Shaping a nanobody against a DUF7344 protein

The target is a DUF7344 domain-containing protein from Halobacteria, possibly just one domain of it. The site is a group of helices and their adjoining loops, with both polar and hydrophobic side chains.

Target sequence: MTVLDQAHGIPIDPDDAFHVMSNSRRRQVLLSLSQSEEPQTASELAREIAAIENLVAPSEVTGEQRTTVYVALIQSHLEMMDDLGVVDYDERGKRVEATEATKPVANHIREITSACYDPEGSE

Starting nanobody: EVQLVESGGGLVQAGGSLRLSCAASGFTFGIYLMYWYRQAPGKEREWVAAINDDGRTKYADSVKGRFTISRDNSKNTVYLQMNSLKPEDTAVYYCNVYIKRGSSILNEYWGQGTQVTVSS

Folding the sequences together gives this model.
């Protein structure tokens, strides 16, 4: 794929794409799904996100830390992301799959992140 | 593909300082939580410090106030500034990241390590 391979477009409205990308938990969901060819549970995603937020190894995530993220995912983020087509969320099974929009949006997240740095942390 | 290469270790007297570097490649560095661990001879590997993509940090109690983890996303590099070094800081220091590749399993990646020796 070339840098200019954007001719076919991403099947999401640009305002919706920016809205999805404006939240760190939603970004992590997309990044995680883009790296796997398998469905993932909301609980697995919550553990990964909690590790990142709390600066602990995934094995050290507490139940409380995971639950805090899990509740946000199932009550807010996953349904919205499903409505916008960036993930396929099965509410009954609490399982999440990539859609055709997942990897392209995740690639843009990677590009933006690699171009940016924390100006206050840089020395 | 994923590579972590530590450097900056060496021999130093107690009370001295060293700065370790971990050069990363093969993944999008700026979005990952990065860790430093250490392993002294005959002991289990232990966590030392972590730094998030947003610059927040966390430290093991044994190094708080003496060690500082930092990152430079433009250079894909994590640093560990070690001040007021003690003989008990003698260990091989490793950087580490967890990345998902191909499956739903989160894989651990480690560098080769860099030796730090603190003489009394």

Both chains are numbered sequentially, with no antibody numbering scheme, and mutations always refer to the binder. All structures are predicted, and each effect comes from comparing modelled interfaces, with nothing measured. Every round starts from the baseline, the best design so far.

1. Problem: Binder T28 rests against target R110, binder L33 against target I52 and L55, and binder Y98 against target A57 and P58. Which is predicted to bind more strongly, T28L+L33F+Y98L or the baseline? Solution: The baseline, by far. The variant has no reliable pose. Reshaping three contacts may spoil the fit, but no single mutation can be blamed.

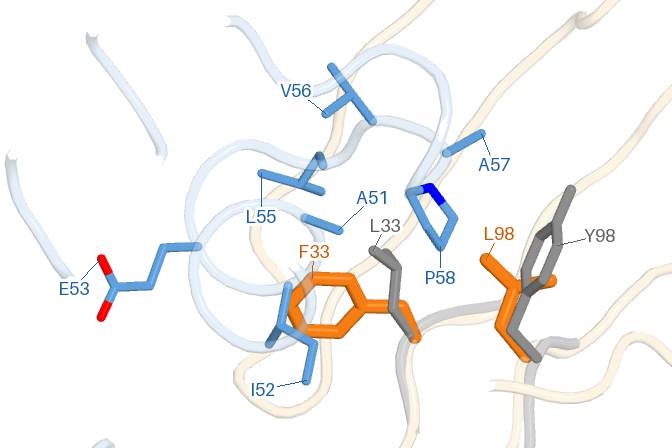
L33F and Y98L overlaid on the earlier pose near target I52, L55, A57 and P58, with old side chains gray, new ones orange and target residues blue. Each close-up shows one of several predicted models, with close polar atoms joined by dashes; the description keeps to bonds found in a majority of the models.

2. Problem: In CDR3, K100 hydrogen-bonds to target S32 and Q40, touches target Q35 and forms a salt bridge with target E48. Is K100Y a help, a hindrance or neither? Solution: A large predicted hindrance, with no convincing pose. Tyrosine gives up the charge, and this loop, as it stands, probably cannot place the ring usefully.

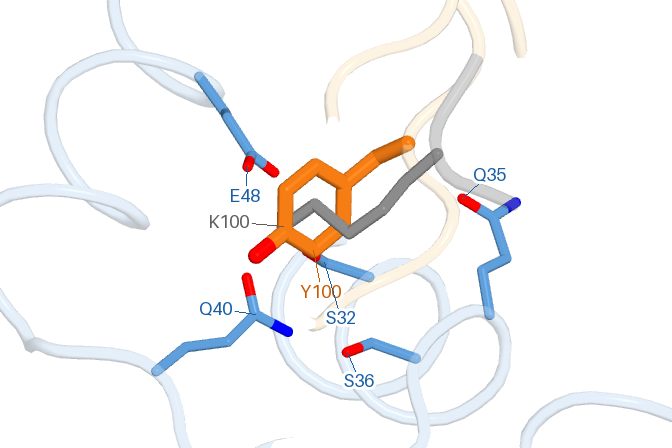
K100Y overlaid on the earlier pose, with target S32, Q40 and E48.

3. Problem: Binder R101 only grazes target Q35. Following R101P, how does binding compare with the baseline? Solution: It is predicted to be much worse, and the model cannot place the binder confidently. So little contact is at stake that proline's restriction of the CDR3 backbone is the likelier cause.

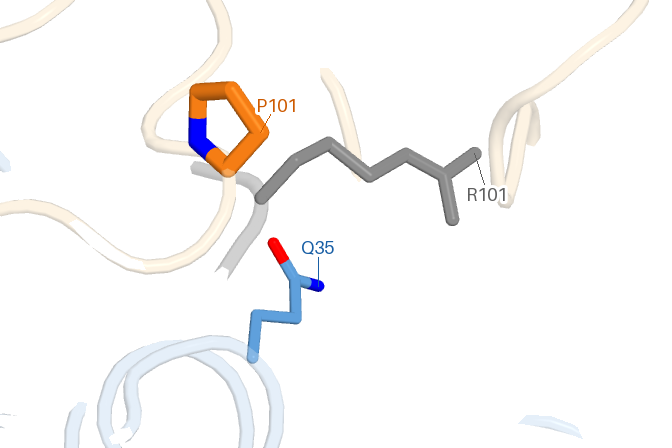
R101P beside target Q35.

4. Problem: Binder I105 has no lasting contact with the target. Does I105P reduce binding? Solution: Yes, sharply, in the prediction, and no dependable pose emerges. Contacts do not explain this, though proline may distort the loop that positions neighbouring residues.

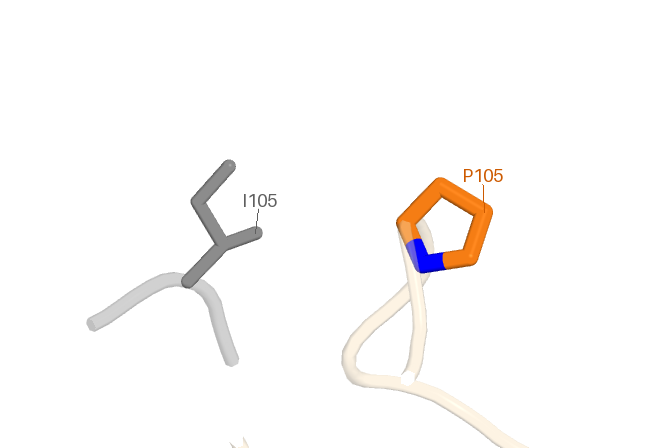
I105P overlaid on the earlier pose, with no target residue near enough to draw.

5. Problem: In CDR2, A50 lies against target L55. How does A50L rank against the baseline? Solution: The baseline is predicted to bind far more strongly, and the variant's placement is uncertain. Leucine suits a hydrophobic partner chemically, but there is probably too little room for it.

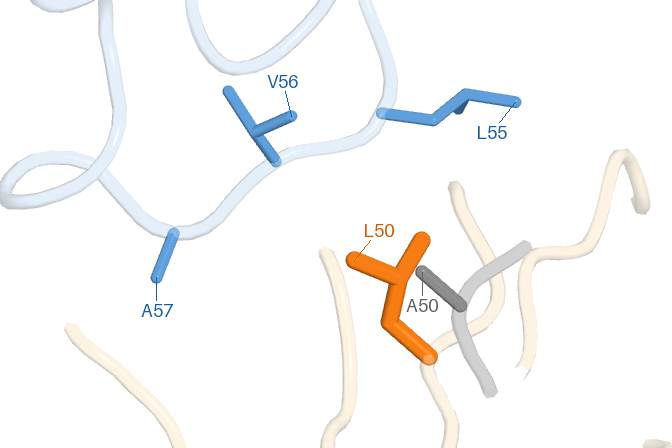
A50L near target L55, V56 and A57.

6. Problem: Binder K100 meets target S32, Q35, Q40 and E48. What is your verdict on K100R? Solution: A predicted hindrance. Arginine keeps the bond to target Q40 and the salt bridge to target E48 but loses the other two partners. Binder residues 102 to 104 also lose backbone hydrogen bonds to target S36 and E37, suggesting that the larger group nudges the loop away.

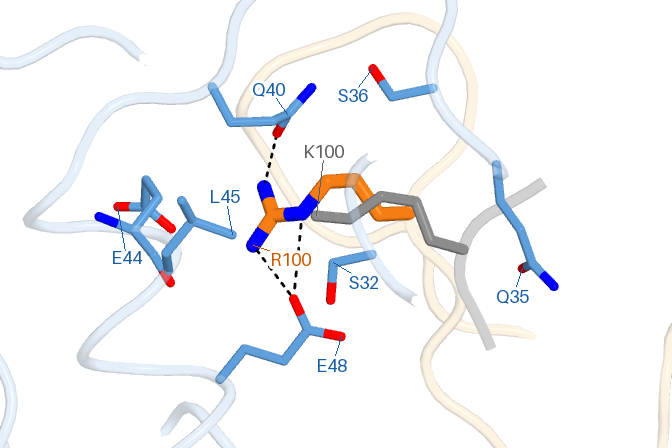
K100R among target S32, S36, Q40 and E48.

7. Problem: In CDR2, D53 makes no steady contact with the target. How does the binder fare after D53Y? Solution: It is predicted to bind much better, and D53Y enters the baseline. The tyrosine hydrogen-bonds to target Q28 and packs against target L31 and T113, while binder T28 and I31 gain contacts with target Q35. A few contacts go, including binder A50's with target L55. The long ring with its polar tip probably fills a mixed patch that aspartate left unused.

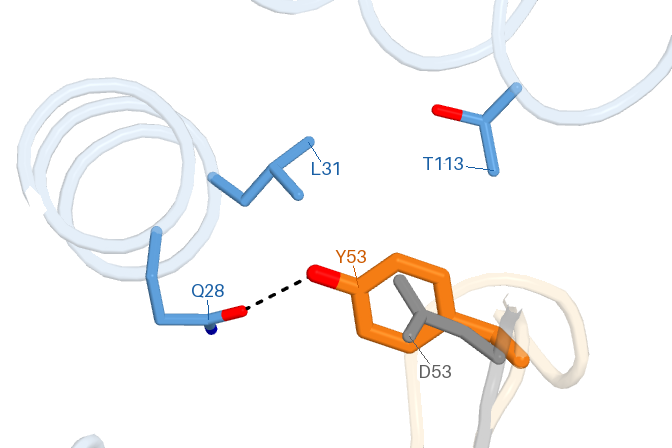
D53Y with target Q28, L31 and T113, the old binder overlaid on the new pose.

8. Problem: Binder Y53 meets target Q28, L31 and T113, binder R101 now has no steady partner, and binder I105 brushes target E44. Does Y53N+R101P+I105T reduce binding? Solution: Yes, the predicted loss is large. Asparagine only skims target Q28, I52 and Y117, proline grazes target Q35, and threonine finds no partner. Losing the ring is a plausible cause, but R101P also hurt alone, so the effects cannot be separated.

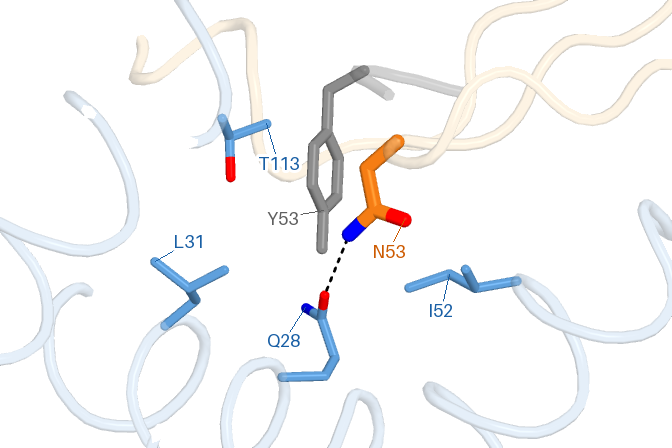
Y53N near target Q28, L31, I52 and T113.

9. Problem: In CDR1, L33 nestles against target I52 and L55. Which ranks higher, L33Y or the baseline? Solution: The baseline has much stronger predicted binding, and the variant lacks a credible pose. Both aromatic replacements tried here fare poorly, phenylalanine in company and tyrosine alone, which suggests a space sized for leucine.

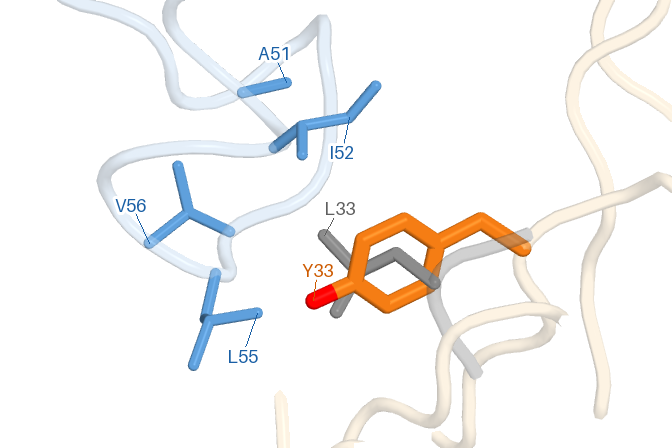
L33Y near target I52 and L55.

10. Problem: Binder K100 pairs with target Q40 and E48, the backbone of binder S103 bonds to target S36, and binder S104 touches target Q40. Does K100Y+S103G+S104P help, hinder or do neither? Solution: It is predicted to help, and all three mutations join the baseline. The pose shifts. Binder Y100 hydrogen-bonds to target Q28 and packs against target S32, Q35 and E48. The backbone of binder G103 bonds to target E44, binder P104 skims target E44 and R47, and binder L106 trades target E48 for R47 and S59. K100Y alone fared badly on the starting design, so flexible glycine and rigid proline may reshape the loop to seat the ring, although Y53 is also new since then.

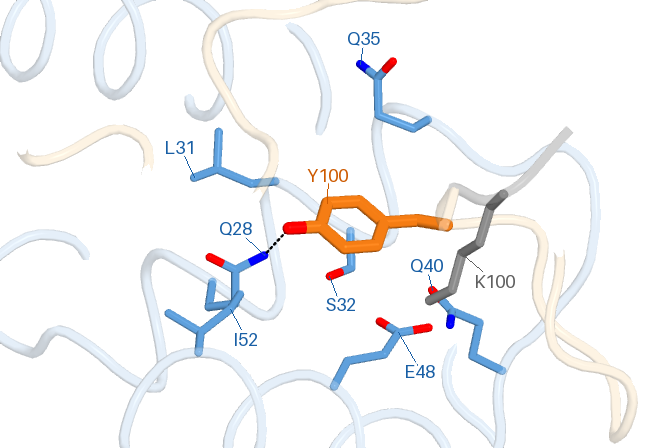
K100Y among target Q28, S32, Q35 and E48.

11. Problem: Binder N52 brushes target I52 and L55, binder Y98 covers target A57 and P58, and binder G103 bonds to target E44. Where does N52R+Y98D+G103P leave binding? Solution: Far below the baseline in the prediction, with no trustworthy pose. Two charges arrive beside hydrophobic surface, and proline removes glycine's flexibility and backbone NH. Any of these could be responsible.

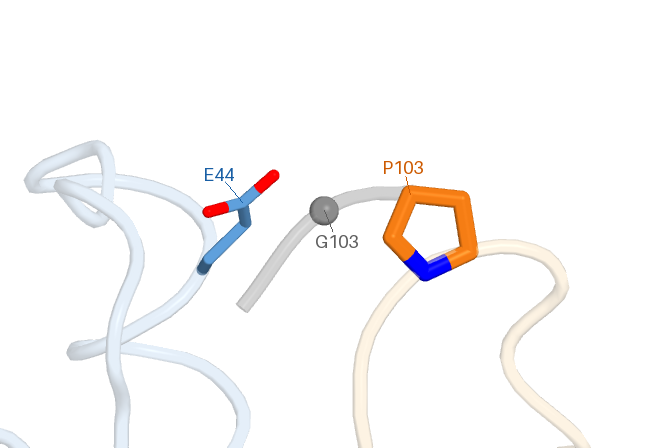
G103P overlaid on the earlier pose, near target E44.

12. Problem: Binder Y35 packs against target V56 and A57 and hydrogen-bonds to the backbone of that valine. Does Y35F reduce binding? Solution: No, predicted binding increases, and Y35F is carried forward. The hydrogen bond goes, the packing stays, and binder A50 regains target L55. A plain ring probably settles better against this nonpolar loop, so the hydroxyl may have cost more than its bond repaid.

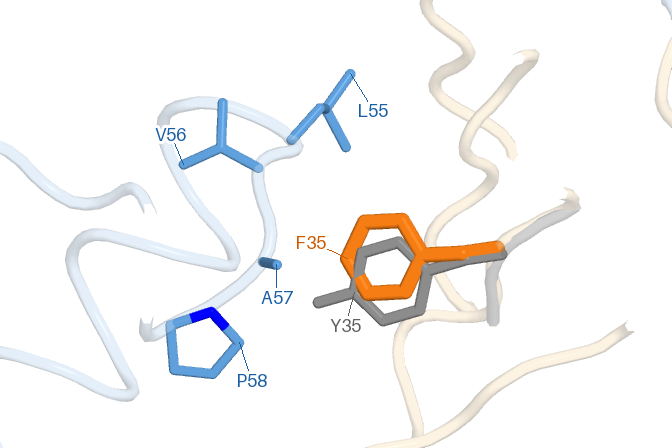
Y35F beside target L55, V56 and A57.

13. Problem: Binder R56 hydrogen-bonds to the backbone of target I52 and E53 and lies along target L55. Which binds more strongly, R56N or the baseline? Solution: The baseline, by a wide predicted margin. Asparagine still touches target L55 but loses both bonds, probably because it is too short to reach those carbonyls. CDR1 contacts also rearrange, with binder L33 leaving target I52.

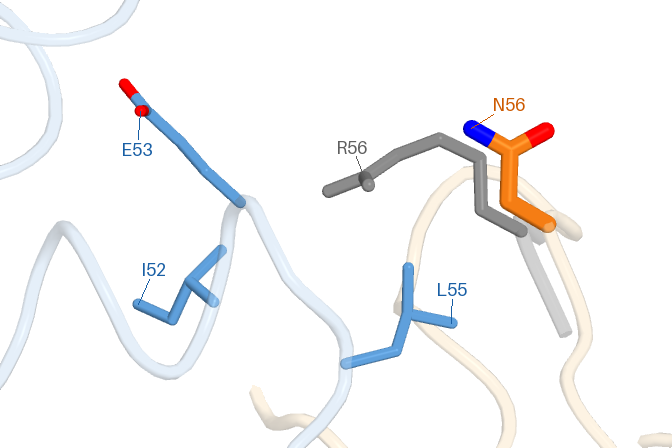
R56N with target I52, E53 and L55.

14. Problem: Binder I31 touches target L31, Q35 and R110, binder F35 covers target V56 and A57, and binder Y53 meets target Q28 and T113. How would you judge I31L+F35H+Y53N? Solution: A major predicted hindrance. The leucine loses target Q35, the histidine loses target A57, and the asparagine hardly reaches either of tyrosine's partners. Thinner packing at all three sites is a likely cause, though their shares are unknown.

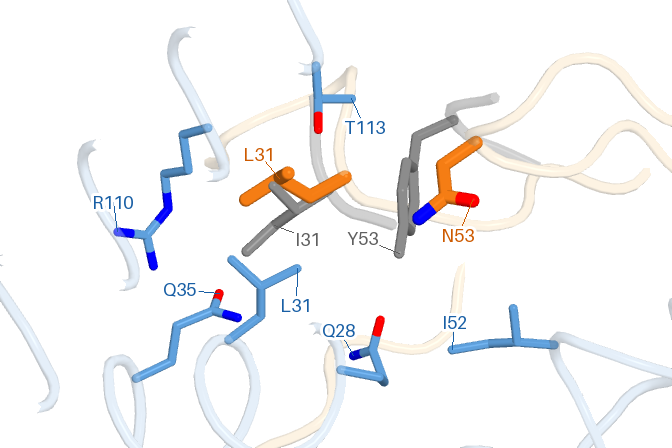
I31L and Y53N near target Q28, L31, Q35, R110 and T113.

15. Problem: Binder Y53 bonds to target Q28 and rests on target T113. After Y53M, how does binding compare? Solution: It is predicted to be much weaker. Methionine leaves both partners for target I52, and binder T28 and I31 lose target Q35. Hydrophobic bulk alone seems insufficient here, pointing to a need for tyrosine's ring, its hydroxyl or both.

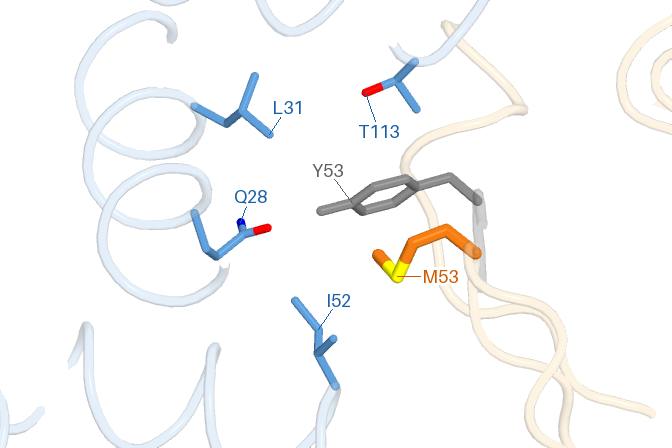
Y53M near target Q28, I52 and T113.

16. Problem: Binder P104 only skims target E44 and R47. Does P104L reduce binding? Solution: Yes, predicted binding falls. Leucine just brushes target T41 and E44, while binder Y100 loses its hold on target Q28, S32 and Q35. Proline therefore seems to work by holding the loop in a shape that seats the tyrosine.

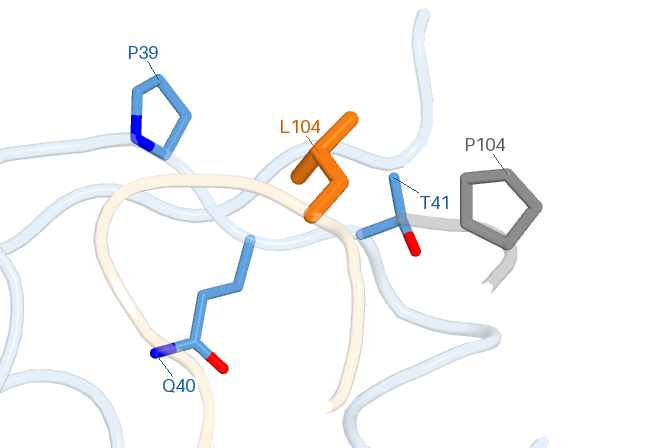
P104L near target P39, Q40 and T41, the old binder overlaid on the new pose.

17. Problem: Binder F35 covers target V56 and A57, binder Y100 meets target Q28, S32 and Q35, and binder G103 bonds to target E44. How does F35Y+Y100K+G103S rank against the baseline? Solution: The baseline is predicted to be stronger. The pose shifts, restoring the tyrosine's bond to target V56 and the lysine's links to target Q40 and E48. Serine only grazes target S36, and binder L106 leaves target R47 and S59. The recovered polar contacts apparently do not repay what these reversions jointly give up.

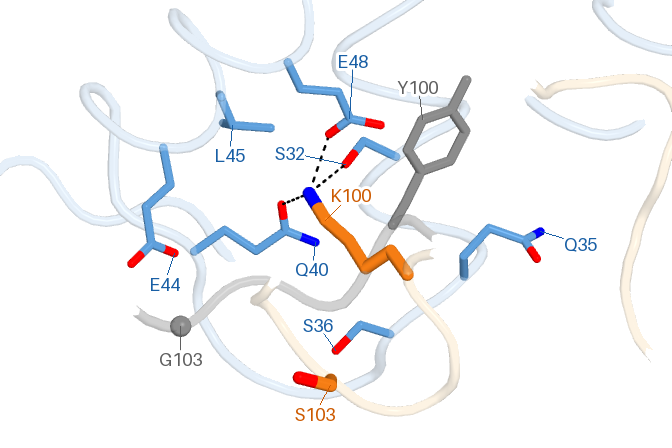
Y100K and G103S among target S36, Q40, E44 and E48.

18. Problem: Binder K58 bonds to the backbone of target N54 and touches target L55, the backbone of binder R101 bonds to target S36, and binder P104 skims target E44 and R47. Is K58N+R101I+P104R a help, a hindrance or neither? Solution: A severe predicted hindrance. Asparagine keeps only target L55, and isoleucine has no steady partner. The new arginine touches target E44 but sits near the like charge of target R95. Lost bonds, repulsion and a looser loop may all contribute.

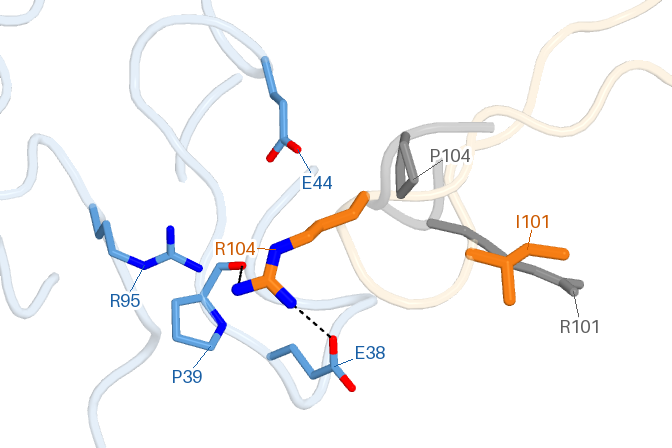
P104R and R101I near target E44 and R95, the old binder overlaid on the new pose.

The best design is that of round 12, Y35F+D53Y+K100Y+S103G+S104P. It has a confidently modelled interface and is predicted to bind far better than the start.

Final sequence: EVQLVESGGGLVQAGGSLRLSCAASGFTFGIYLMFWYRQAPGKEREWVAAINYDGRTKYADSVKGRFTISRDNSKNTVYLQMNSLKPEDTAVYYCNVYIYRGGPILNEYWGQGTQVTVSS

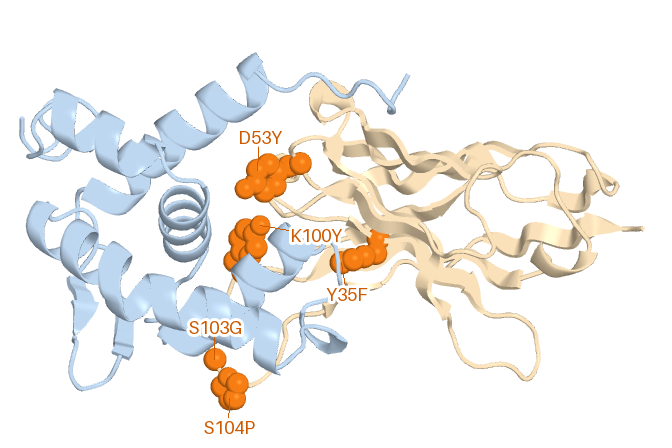
The whole final complex, with the target pale blue, the binder pale orange and side chains that differ from the start as orange spheres.

What does this target want? Around its hydrophobic stretch of I52 and L55 to P58, the predictions favor closely fitted binder side chains: leucine at 33, phenylalanine at 35 and small alanine at 50. Binder Y98 covers the end of that stretch, and long, basic R56 and K58 reach the target backbone, although only R56 is tested alone.

At target Q28, the predictions favor two binder tyrosines that both pack and hydrogen-bond. Y53 brings the largest gain, while Y100 is favored in the company of G103 and P104, which probably shape CDR3 for it. They disfavor extra bulk at binder positions 33 and 50, a short side chain at 56, replacing Y53 or P104, and proline at 101 or 105 in the starting loop.